Substitutions in an antibody Fv against a pentapeptide repeat protein

The target is a pentapeptide repeat-containing protein from Eubacteriales, and the sequence used here may be a single domain of it. Proteins of this family typically coil into a regular, ladder-like helix built from five-residue repeats.

Target sequence: MKCFKNNDNKKVSEFFGKNFKKRDMSGLDLSMKLLIATNFDSCIFDGTVFLGADTRDTNFSNADLRDAVFLTQGQINSAKGNRNTKLPKYLDYPATWK

The site lies in loops and is chemically mixed. It offers acidic residues (Glu14, Asp24, Asp46, Asp64, Asp67), basic ones (Lys18, Arg23, Arg66), nonpolar ones (Phe15, Phe20, Met25, Leu28, Ile44) and the small residues Ser26, Gly27 and Gly47.

The binder is an antibody Fv, a heavy and a light variable domain. Binder residues are always introduced here as heavy or light; residues without such a label belong to the target. Numbering runs sequentially along each chain, so it does not follow the usual antibody schemes.

Starting sequence: VH: QVQLVQSGAEVKKPGASVKVSCKASGYNFLDYAIHWVRQAPGQGLEYMGWIDPNRGETNYAQKFQGRVTMTRDTSISTVYMEVRRLRSDDTAVYYCATSRRRLNVWGQGTLVTVSS VL: DIVMTQSPSSLSASVGDRVTITCRASQNIYGPLHWYQHEPGKAPKLLIYAASNLQGGVTSRFSGSGSGTDFTLTISTLQPEDFATYYCLQSFDFPRTFGGGTKVDIK

A model of the two together, with the target as the first chain:
Amino acid sequence: MKCFKNNDNKKVSEFFGKNFKKRDMSGLDLSMKLLIATNFDSCIFDGTVFLGADTRDTNFSNADLRDAVFLTQGQINSAKGNRNTKLPKYLDYPATWK
Amino acid sequence: QVQLVQSGAEVKKPGASVKVSCKASGYNFLDYAIHWVRQAPGQGLEYMGWIDPNRGETNYAQKFQGRVTMTRDTSISTVYMEVRRLRSDDTAVYYCATSRRRLNVWGQGTLVTVSS
Amino acid sequence: DIVMTQSPSSLSASVGDRVTITCRASQNIYGPLHWYQHEPGKAPKLLIYAASNLQGGVTSRFSGSGSGTDFTLTISTLQPEDFATYYCLQSFDFPRTFGGGTKVDIK
Repeated sequence: MKCFKNNDNKKVSEFFGKNFKKRDMSGLDLSMKLLIATNFDSCIFDGTVFLGADTRDTNFSNADLRDAVFLTQGQINSAKGNRNTKLPKYLDYPATWK
Repeated sequence: QVQLVQSGAEVKKPGASVKVSCKASGYNFLDYAIHWVRQAPGQGLEYMGWIDPNRGETNYAQKFQGRVTMTRDTSISTVYMEVRRLRSDDTAVYYCATSRRRLNVWGQGTLVTVSS
Repeated sequence: DIVMTQSPSSLSASVGDRVTITCRASQNIYGPLHWYQHEPGKAPKLLIYAASNLQGGVTSRFSGSGSGTDFTLTISTLQPEDFATYYCLQSFDFPRTFGGGTKVDIK
């Protein structure tokens, strides 16, 4: 039974630790994706779905998340960002973001 | 309701410059970049670059770097795209486009003809 | 720059036909791939955004699929108003790049 392991490995290697600086990620369905340590500096996420995505150490510095879908405070609190990061109105900036 | 209105057609000689305007209405002008796309006769669509009207930041495709300048006047919600040192292969319809990154609102297009 | 290879470059079809157009990216673009309809003398019209999302106000005869490098636009039942040129656009990386276009003509 190799199909589940292949899918899991593909999902991990797809985003884990990768550099997407300045990319337009709008409209993507990132549900359940492992976004750990992924660099999304200056990315745009208009309509991008974050349901269940793992954002530990994800870099959202300078990113536009205003229209991100299903983004949670827990995901933002686990991530990195700065004062230039644009958050949806229902989310608070973590105190650690400069 | 969201609308982009461009300036009228232009005829220019090689070596001249052209400046096309794009006036935005129906949304907050400062919230979204304005992108420029052109189409030469018999050719496909060609992406040129964008301007962020809030701070005036620009980014140009490599082919246009050094010949194209985009500016804006926030008081009249208008962006400008200038092409310098025009060549005959700059003959095209030039479009501005905006809204939410996927370019779903377009100006009507501006024909620029470069002929000797 | 990411090269978008669109095929076919042209096709002839009859009203009622199912039409399929493809775009292939020179590298993985994940999903920010958009489809436009363009008639000469008019502005391009967005049909599908982010590979598979139908733009508001667009007929459900249009659908899109694909991810990574291979993307498809389908017109399920071709209508007289669908004879136009179709373009894909990737917005994953700057500069945004269009495919070469597919002209759909009356048979």

All structures and binding outcomes described here come from a structure prediction model; none has been measured.

In the starting design, light Phe92 lies against Phe20 and Arg23 and pairs backbone to backbone with Asp24. Light Tyr30 covers Glu14 and Phe20, light Asp93 forms a salt bridge with Arg23, and light Arg96 forms one with Asp24. On the heavy chain, Arg100 and Arg102 form salt bridges with Asp67 and Asp46 respectively. Each mutant below is compared with the parent sequence, meaning the best design found up to that point.

The first mutant carries light F94Q, in CDR-L3. In silico, light F94Q should not alter affinity for the target. Phe94 has no lasting contact with the target, whereas Gln94 forms a side-chain hydrogen bond to the backbone of Lys22, and heavy Tyr32 now rests on Arg66. The new bond may earn little because a polar side chain gives up bonds to water in making it. The parent sequence stays as it was.

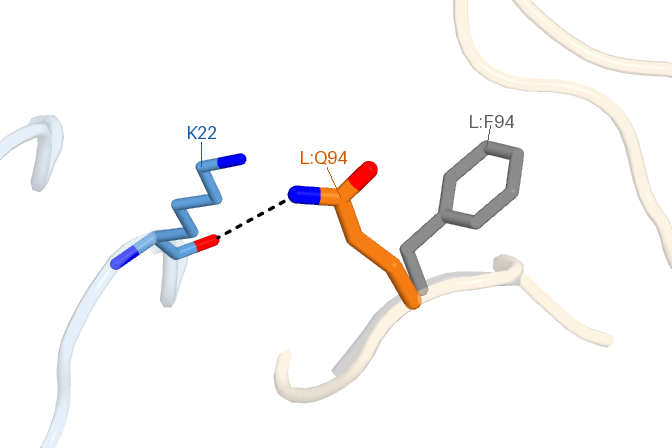
Close-up of light F94Q with target residue Lys22; the old side chain is gray, the new one orange and the target blue. Each close-up shows one of several predicted models, with close polar atoms joined by dashes; the discussion ignores those that don't recur across predictions.

The next mutant joins two substitutions in CDR-L2, light A50V/N53S. Put simply, light A50V/N53S is predicted to make this binder stick to the target more tightly. Ala50 touches only Gly27, while the larger Val50 reaches Ser26 as well. Asn53 has a faint contact with Gly27, which Ser53 gives up. The extra nonpolar surface of valine plausibly helps, but the two substitutions are made together and their effects cannot be separated. This mutant becomes the parent sequence.

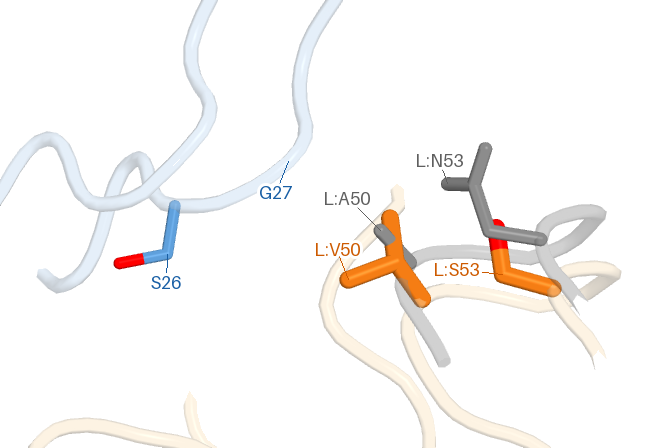
Close-up of light A50V/N53S with target residues Ser26 and Gly27.

Light S91R is a substitution in CDR-L3. Model output for light S91R: greatly improved binding to the target. Ser91 makes one hydrogen bond to Asp24; Arg91 lies along the same residue and forms a salt bridge with it. The likely reason is charge, since a positive side chain now meets an acidic one. Elsewhere, heavy Arg100 gains contact and a salt bridge with Asp46, light Tyr30 reaches Leu28, and heavy Asp31 loses its salt bridge with Arg66. This mutant becomes the parent sequence.

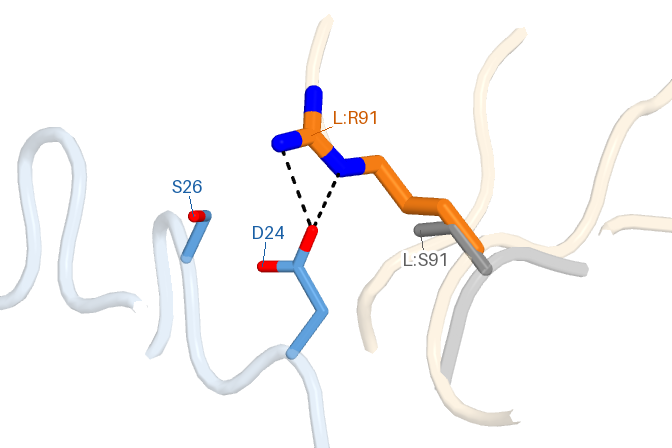
Close-up of light S91R with target residues Asp24 and Ser26.

Light F92V alters the neighboring residue in CDR-L3. The predicted outcome of light F92V is a large loss of binding to the target. In the parent sequence, Phe92 covers Phe20, Arg23 and Met25, and its backbone pairs with that of Asp24. With Val92 the model no longer settles on a reliable placement, so no new contacts can be read. A plausible reason is that valine is smaller and lacks the aromatic ring that lies against Phe20. The parent sequence is kept.

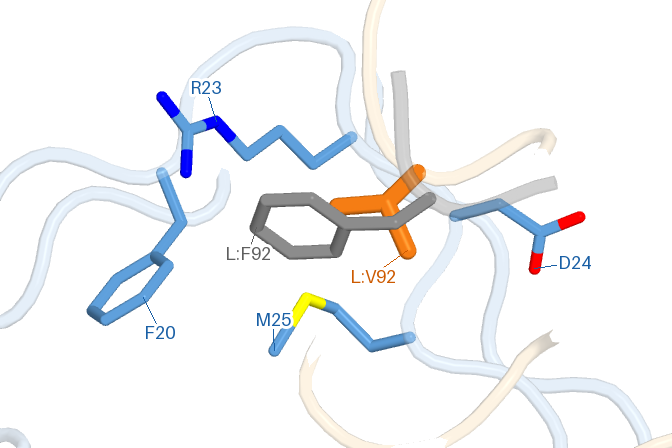
Close-up of light F92V with target residues Phe20, Arg23, Asp24 and Met25.

Heavy Y32Q falls in CDR-H1. Heavy Y32Q probably impairs binding, according to the model. Tyr32 lies against Arg66, and Gln32 makes no lasting contact. Heavy Asp31 regains a salt bridge with Arg66, but heavy Arg100 loses its contact with Asp46 and its salt bridges with Asp46 and Asp64. The loss may stem from the missing aromatic ring, which can sit favorably against a positively charged arginine. The parent sequence is unchanged.

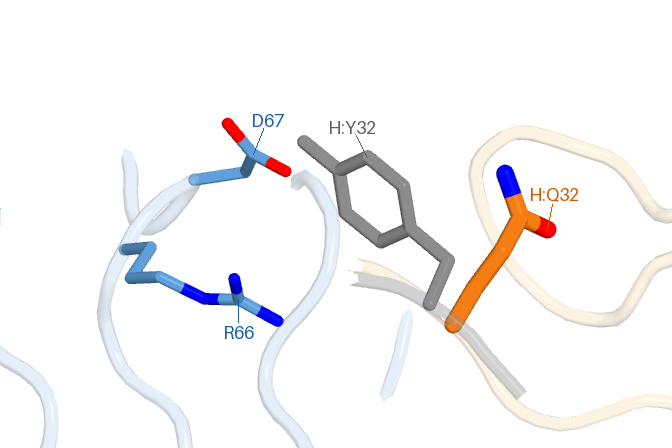
Close-up of heavy Y32Q with target residues Arg66 and Asp67.

Light F92G returns to CDR-L3 and removes the side chain altogether. In silico, light F92G should lower affinity for the target by a wide margin. The contacts at stake are again those of Phe92 with Phe20, Arg23 and Met25, and the model gives no dependable pose for Gly92. Glycine has nothing with which to cover these residues, which probably explains the result. The parent sequence stands.

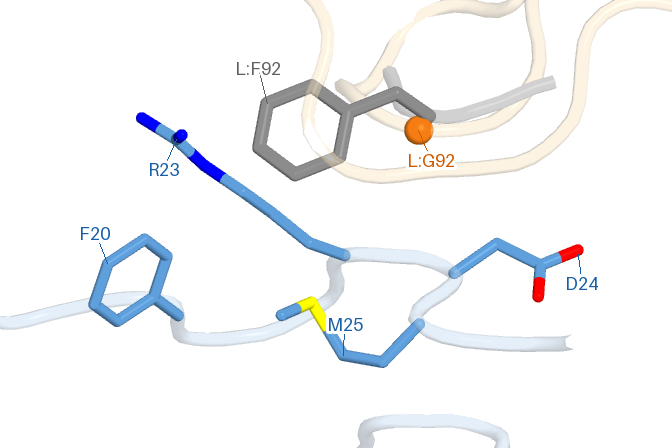
Close-up of light F92G with target residues Phe20, Arg23, Asp24 and Met25.

Light Y49F/F92D pairs a framework substitution with one in CDR-L3. Put simply, light Y49F/F92D is predicted to make this binder stick to the target far less tightly. The side chain of Tyr49 hydrogen-bonds to Asp46, including its backbone, and Phe92 has the contacts already described; neither replacement is placed reliably. Aspartate is small, charged and poorly suited to lie against Phe20, a likely reason for at least part of the loss, though this mutant alone cannot divide the blame. The parent sequence remains in place.

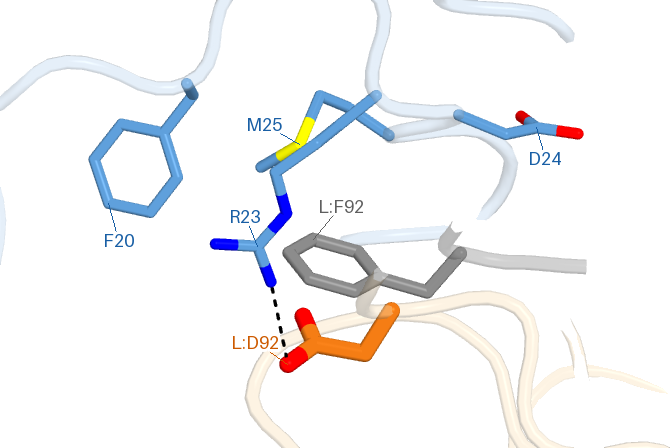
Close-up of light F92D, from the mutant light Y49F/F92D, with target residues Phe20, Arg23, Asp24 and Met25.

Heavy D31T/S99A changes one residue in CDR-H1 and one in CDR-H3. Model output for heavy D31T/S99A: impaired binding to the target. The backbone hydrogen bond from position 31 to Arg66 survives, and heavy Tyr32 gains a hydrogen bond to Asp67. Ser99 had only a glancing contact with Asp46, and Ala99 has none that lasts. On the light chain, Pro32 loses Met25 and Val50 loses Ser26. Removing the negative charge of Asp31 near Arg66 may contribute, but the contacts do not settle the cause. The parent sequence is retained.

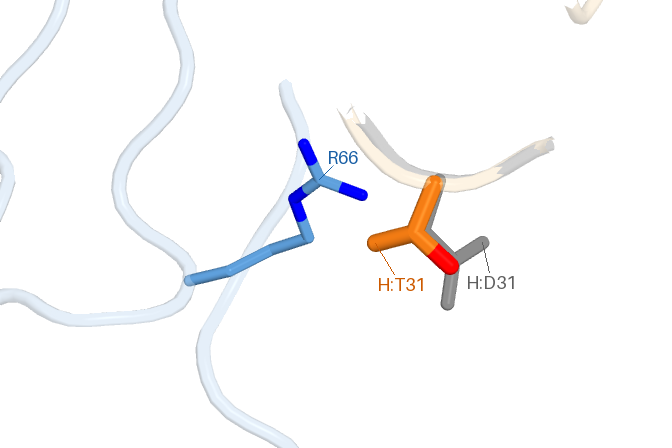
Close-up of heavy D31T, from the mutant heavy D31T/S99A, with target residue Arg66.

Heavy R100D/light R91L replaces an arginine in each chain's third CDR. The predicted outcome of heavy R100D/light R91L is a large loss of binding to the target. Heavy Arg100 forms salt bridges with Asp46, Asp64 and Asp67, despite lying near the like-charged Arg66, and light Arg91 forms one with Asp24. Neither new residue has a trustworthy pose. Both substitutions remove a positive charge that faces acidic residues, and Asp100 would add repulsion; their shares cannot be told apart. The parent sequence holds.

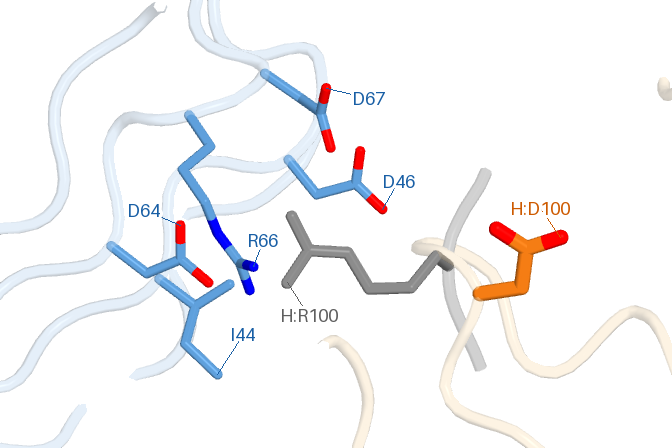
Close-up of heavy R100D, laid onto the earlier design's pose, with target residues Ile44, Asp46, Asp64, Arg66 and Asp67.

Heavy Y32G revisits CDR-H1. Heavy Y32G probably impairs binding, in the model's estimate. Gly32 loses the contact with Arg66, and heavy Arg100 again lets go of Asp46 and Asp64. Heavy Asp31 forms a salt bridge with Arg66, and heavy Arg101 gains contact with Asp46 and Asp67, yet these do not make up the difference. As with glutamine, the missing aromatic ring is the plausible reason. The parent sequence carries on.

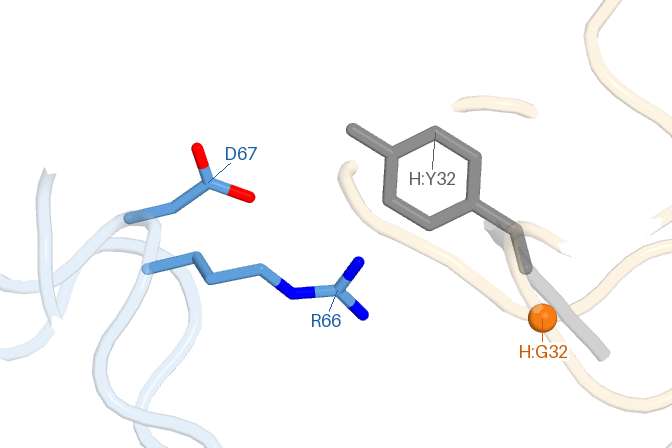
Close-up of heavy Y32G with target residues Arg66 and Asp67.

Light Y49F now appears alone. In silico, light Y49F should not alter affinity for the target. Phe49 lacks the hydroxyl group, so the side-chain hydrogen bonds to Asp46 disappear, leaving only slight contact with Ser26 and Asp46. Those bonds therefore seem to contribute little, perhaps because they merely replace bonds to water. The result also suggests that F92D accounts for most of the loss in the earlier double mutant. The parent sequence is not replaced.

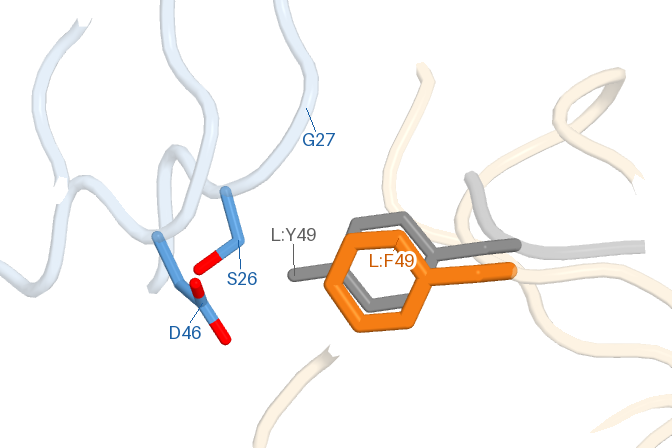
Close-up of light Y49F with target residues Ser26, Gly27 and Asp46.

Light Y30G is a substitution in CDR-L1. Put simply, light Y30G is predicted to make this binder stick to the target much less tightly. Tyr30 spreads over Glu14, Phe15, Phe20 and Leu28, and Gly30 has no reliable pose. Glycine offers no side chain to cover this largely nonpolar patch, which is the probable reason. The parent sequence persists.

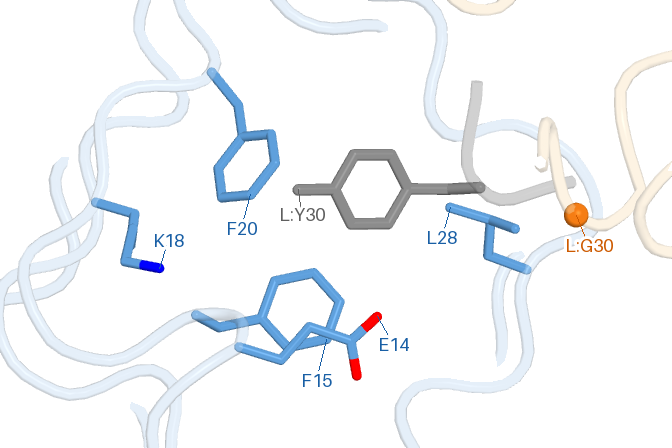
Close-up of light Y30G with target residues Glu14, Phe15, Lys18, Phe20 and Leu28.

Light Y30K/Y49W combines CDR-L1 with the framework. Model output for light Y30K/Y49W: severely impaired binding to the target. Lys30 gains a salt bridge with Glu14 and keeps Leu28, but loses Phe15 and Phe20. Trp49 lies against Asp46 without the hydrogen bonds of tyrosine. On the heavy chain, Arg100 loses its contact with Asp46 and its salt bridge with Asp67, while Arg102 takes up a salt bridge with Asp67. Lysine's lack of an aromatic ring may matter most, but Trp49 could share the blame. The parent sequence does not change.

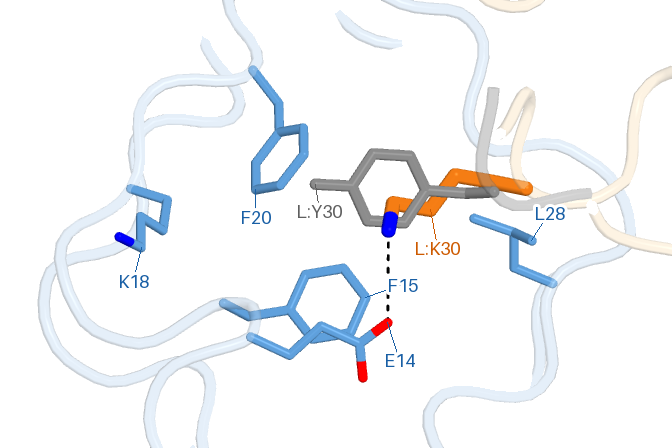
Close-up of light Y30K, from the mutant light Y30K/Y49W, with target residues Glu14, Phe15, Lys18, Phe20 and Leu28.

Light P32R also lies in CDR-L1. The predicted outcome of light P32R is a large loss of binding to the target. Pro32 rests against Met25 and Leu28, and the model cannot place Arg32 with confidence. Arginine is larger and charged, and these two nonpolar residues offer its charge no partner, a likely source of the trouble. The parent sequence is left as it is.

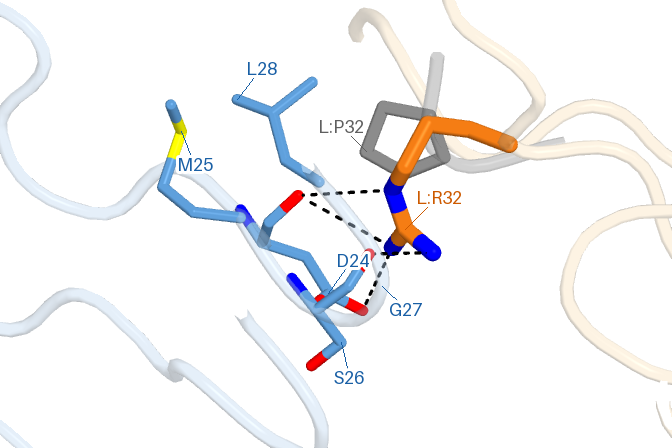
Close-up of light P32R with target residues Asp24, Met25, Ser26, Gly27 and Leu28.

Heavy R100G/light R91G again replaces both arginines, this time with glycine. Heavy R100G/light R91G probably impairs binding, and the predicted loss is large. The salt bridges at stake are those of heavy Arg100 with Asp46, Asp64 and Asp67 and of light Arg91 with Asp24; neither glycine is placed reliably. The loss of two positive charges opposite acidic residues is the simplest explanation, though the pair again hides each one's share. The parent sequence is kept.

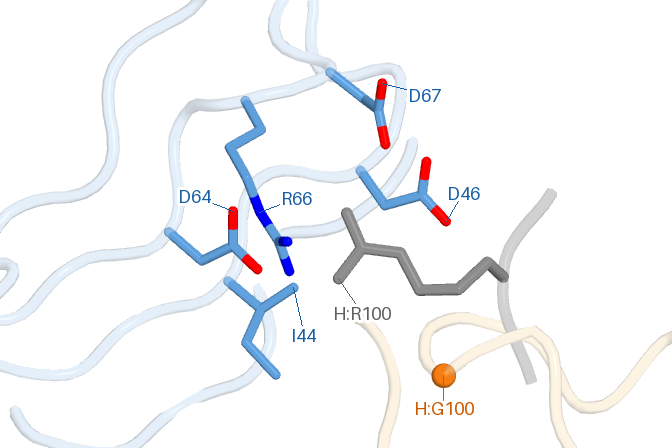
Close-up of heavy R100G, laid onto the earlier design's pose, with target residues Ile44, Asp46, Asp64, Arg66 and Asp67.

The best design overall is therefore the one carrying light A50V, N53S and S91R, predicted to bind far better than the starting design.

Final sequence: VH: QVQLVQSGAEVKKPGASVKVSCKASGYNFLDYAIHWVRQAPGQGLEYMGWIDPNRGETNYAQKFQGRVTMTRDTSISTVYMEVRRLRSDDTAVYYCATSRRRLNVWGQGTLVTVSS VL: DIVMTQSPSSLSASVGDRVTITCRASQNIYGPLHWYQHEPGKAPKLLIYVASSLQGGVTSRFSGSGSGTDFTLTISTLQPEDFATYYCLQRFDFPRTFGGGTKVDIK

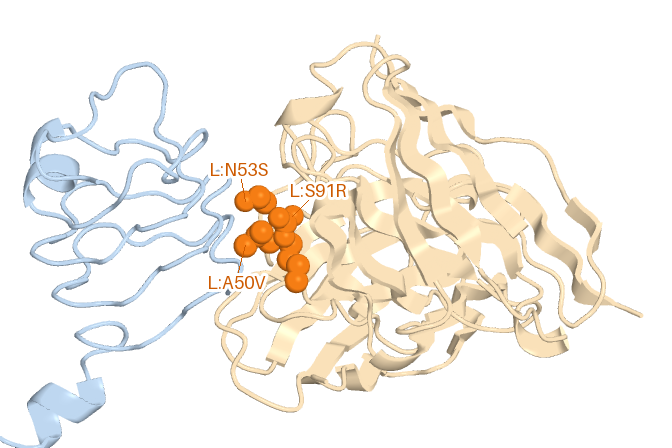
The whole final complex, with the target in pale blue, the binder in pale orange and the side chains that differ from the start as orange spheres.

Taken together, the predictions favor a binder that matches each part of this mixed site with its own chemistry. Light position 92 needs the aromatic bulk of phenylalanine over Phe20, Arg23 and Met25; valine, glycine and aspartate all fare far worse there. Light position 30 favors tyrosine over the neighboring patch. Glycine alone is very costly, and lysine does badly too, though only alongside Y49W. Light position 32 favors a compact, nonpolar proline beside Met25 and Leu28, and arginine is to be avoided.

The acidic residues call for positive charge. Arginine at light position 91, opposite Asp24, brings a large predicted gain over serine. Heavy Arg100, among Asp46, Asp64 and Asp67, also appears important, but it has been replaced only together with light Arg91, so its own weight is uncertain. Heavy position 32 favors tyrosine against Arg66, since both glutamine and glycine weaken the prediction. Heavy Asp31 and Ser99 are best left alone, although which of them matters is unresolved.

Valine at light position 50 is a reasonable choice beside Ser26 and Gly27, with the caution that it was tested only with N53S. Light positions 94 and 49 tolerate the single changes tried, F94Q and Y49F, which shows that gaining or losing a hydrogen bond need not shift the prediction. Light Asp93 and Arg96 keep their salt bridges with Arg23 and Asp24 in the final design, but no substitution tests them.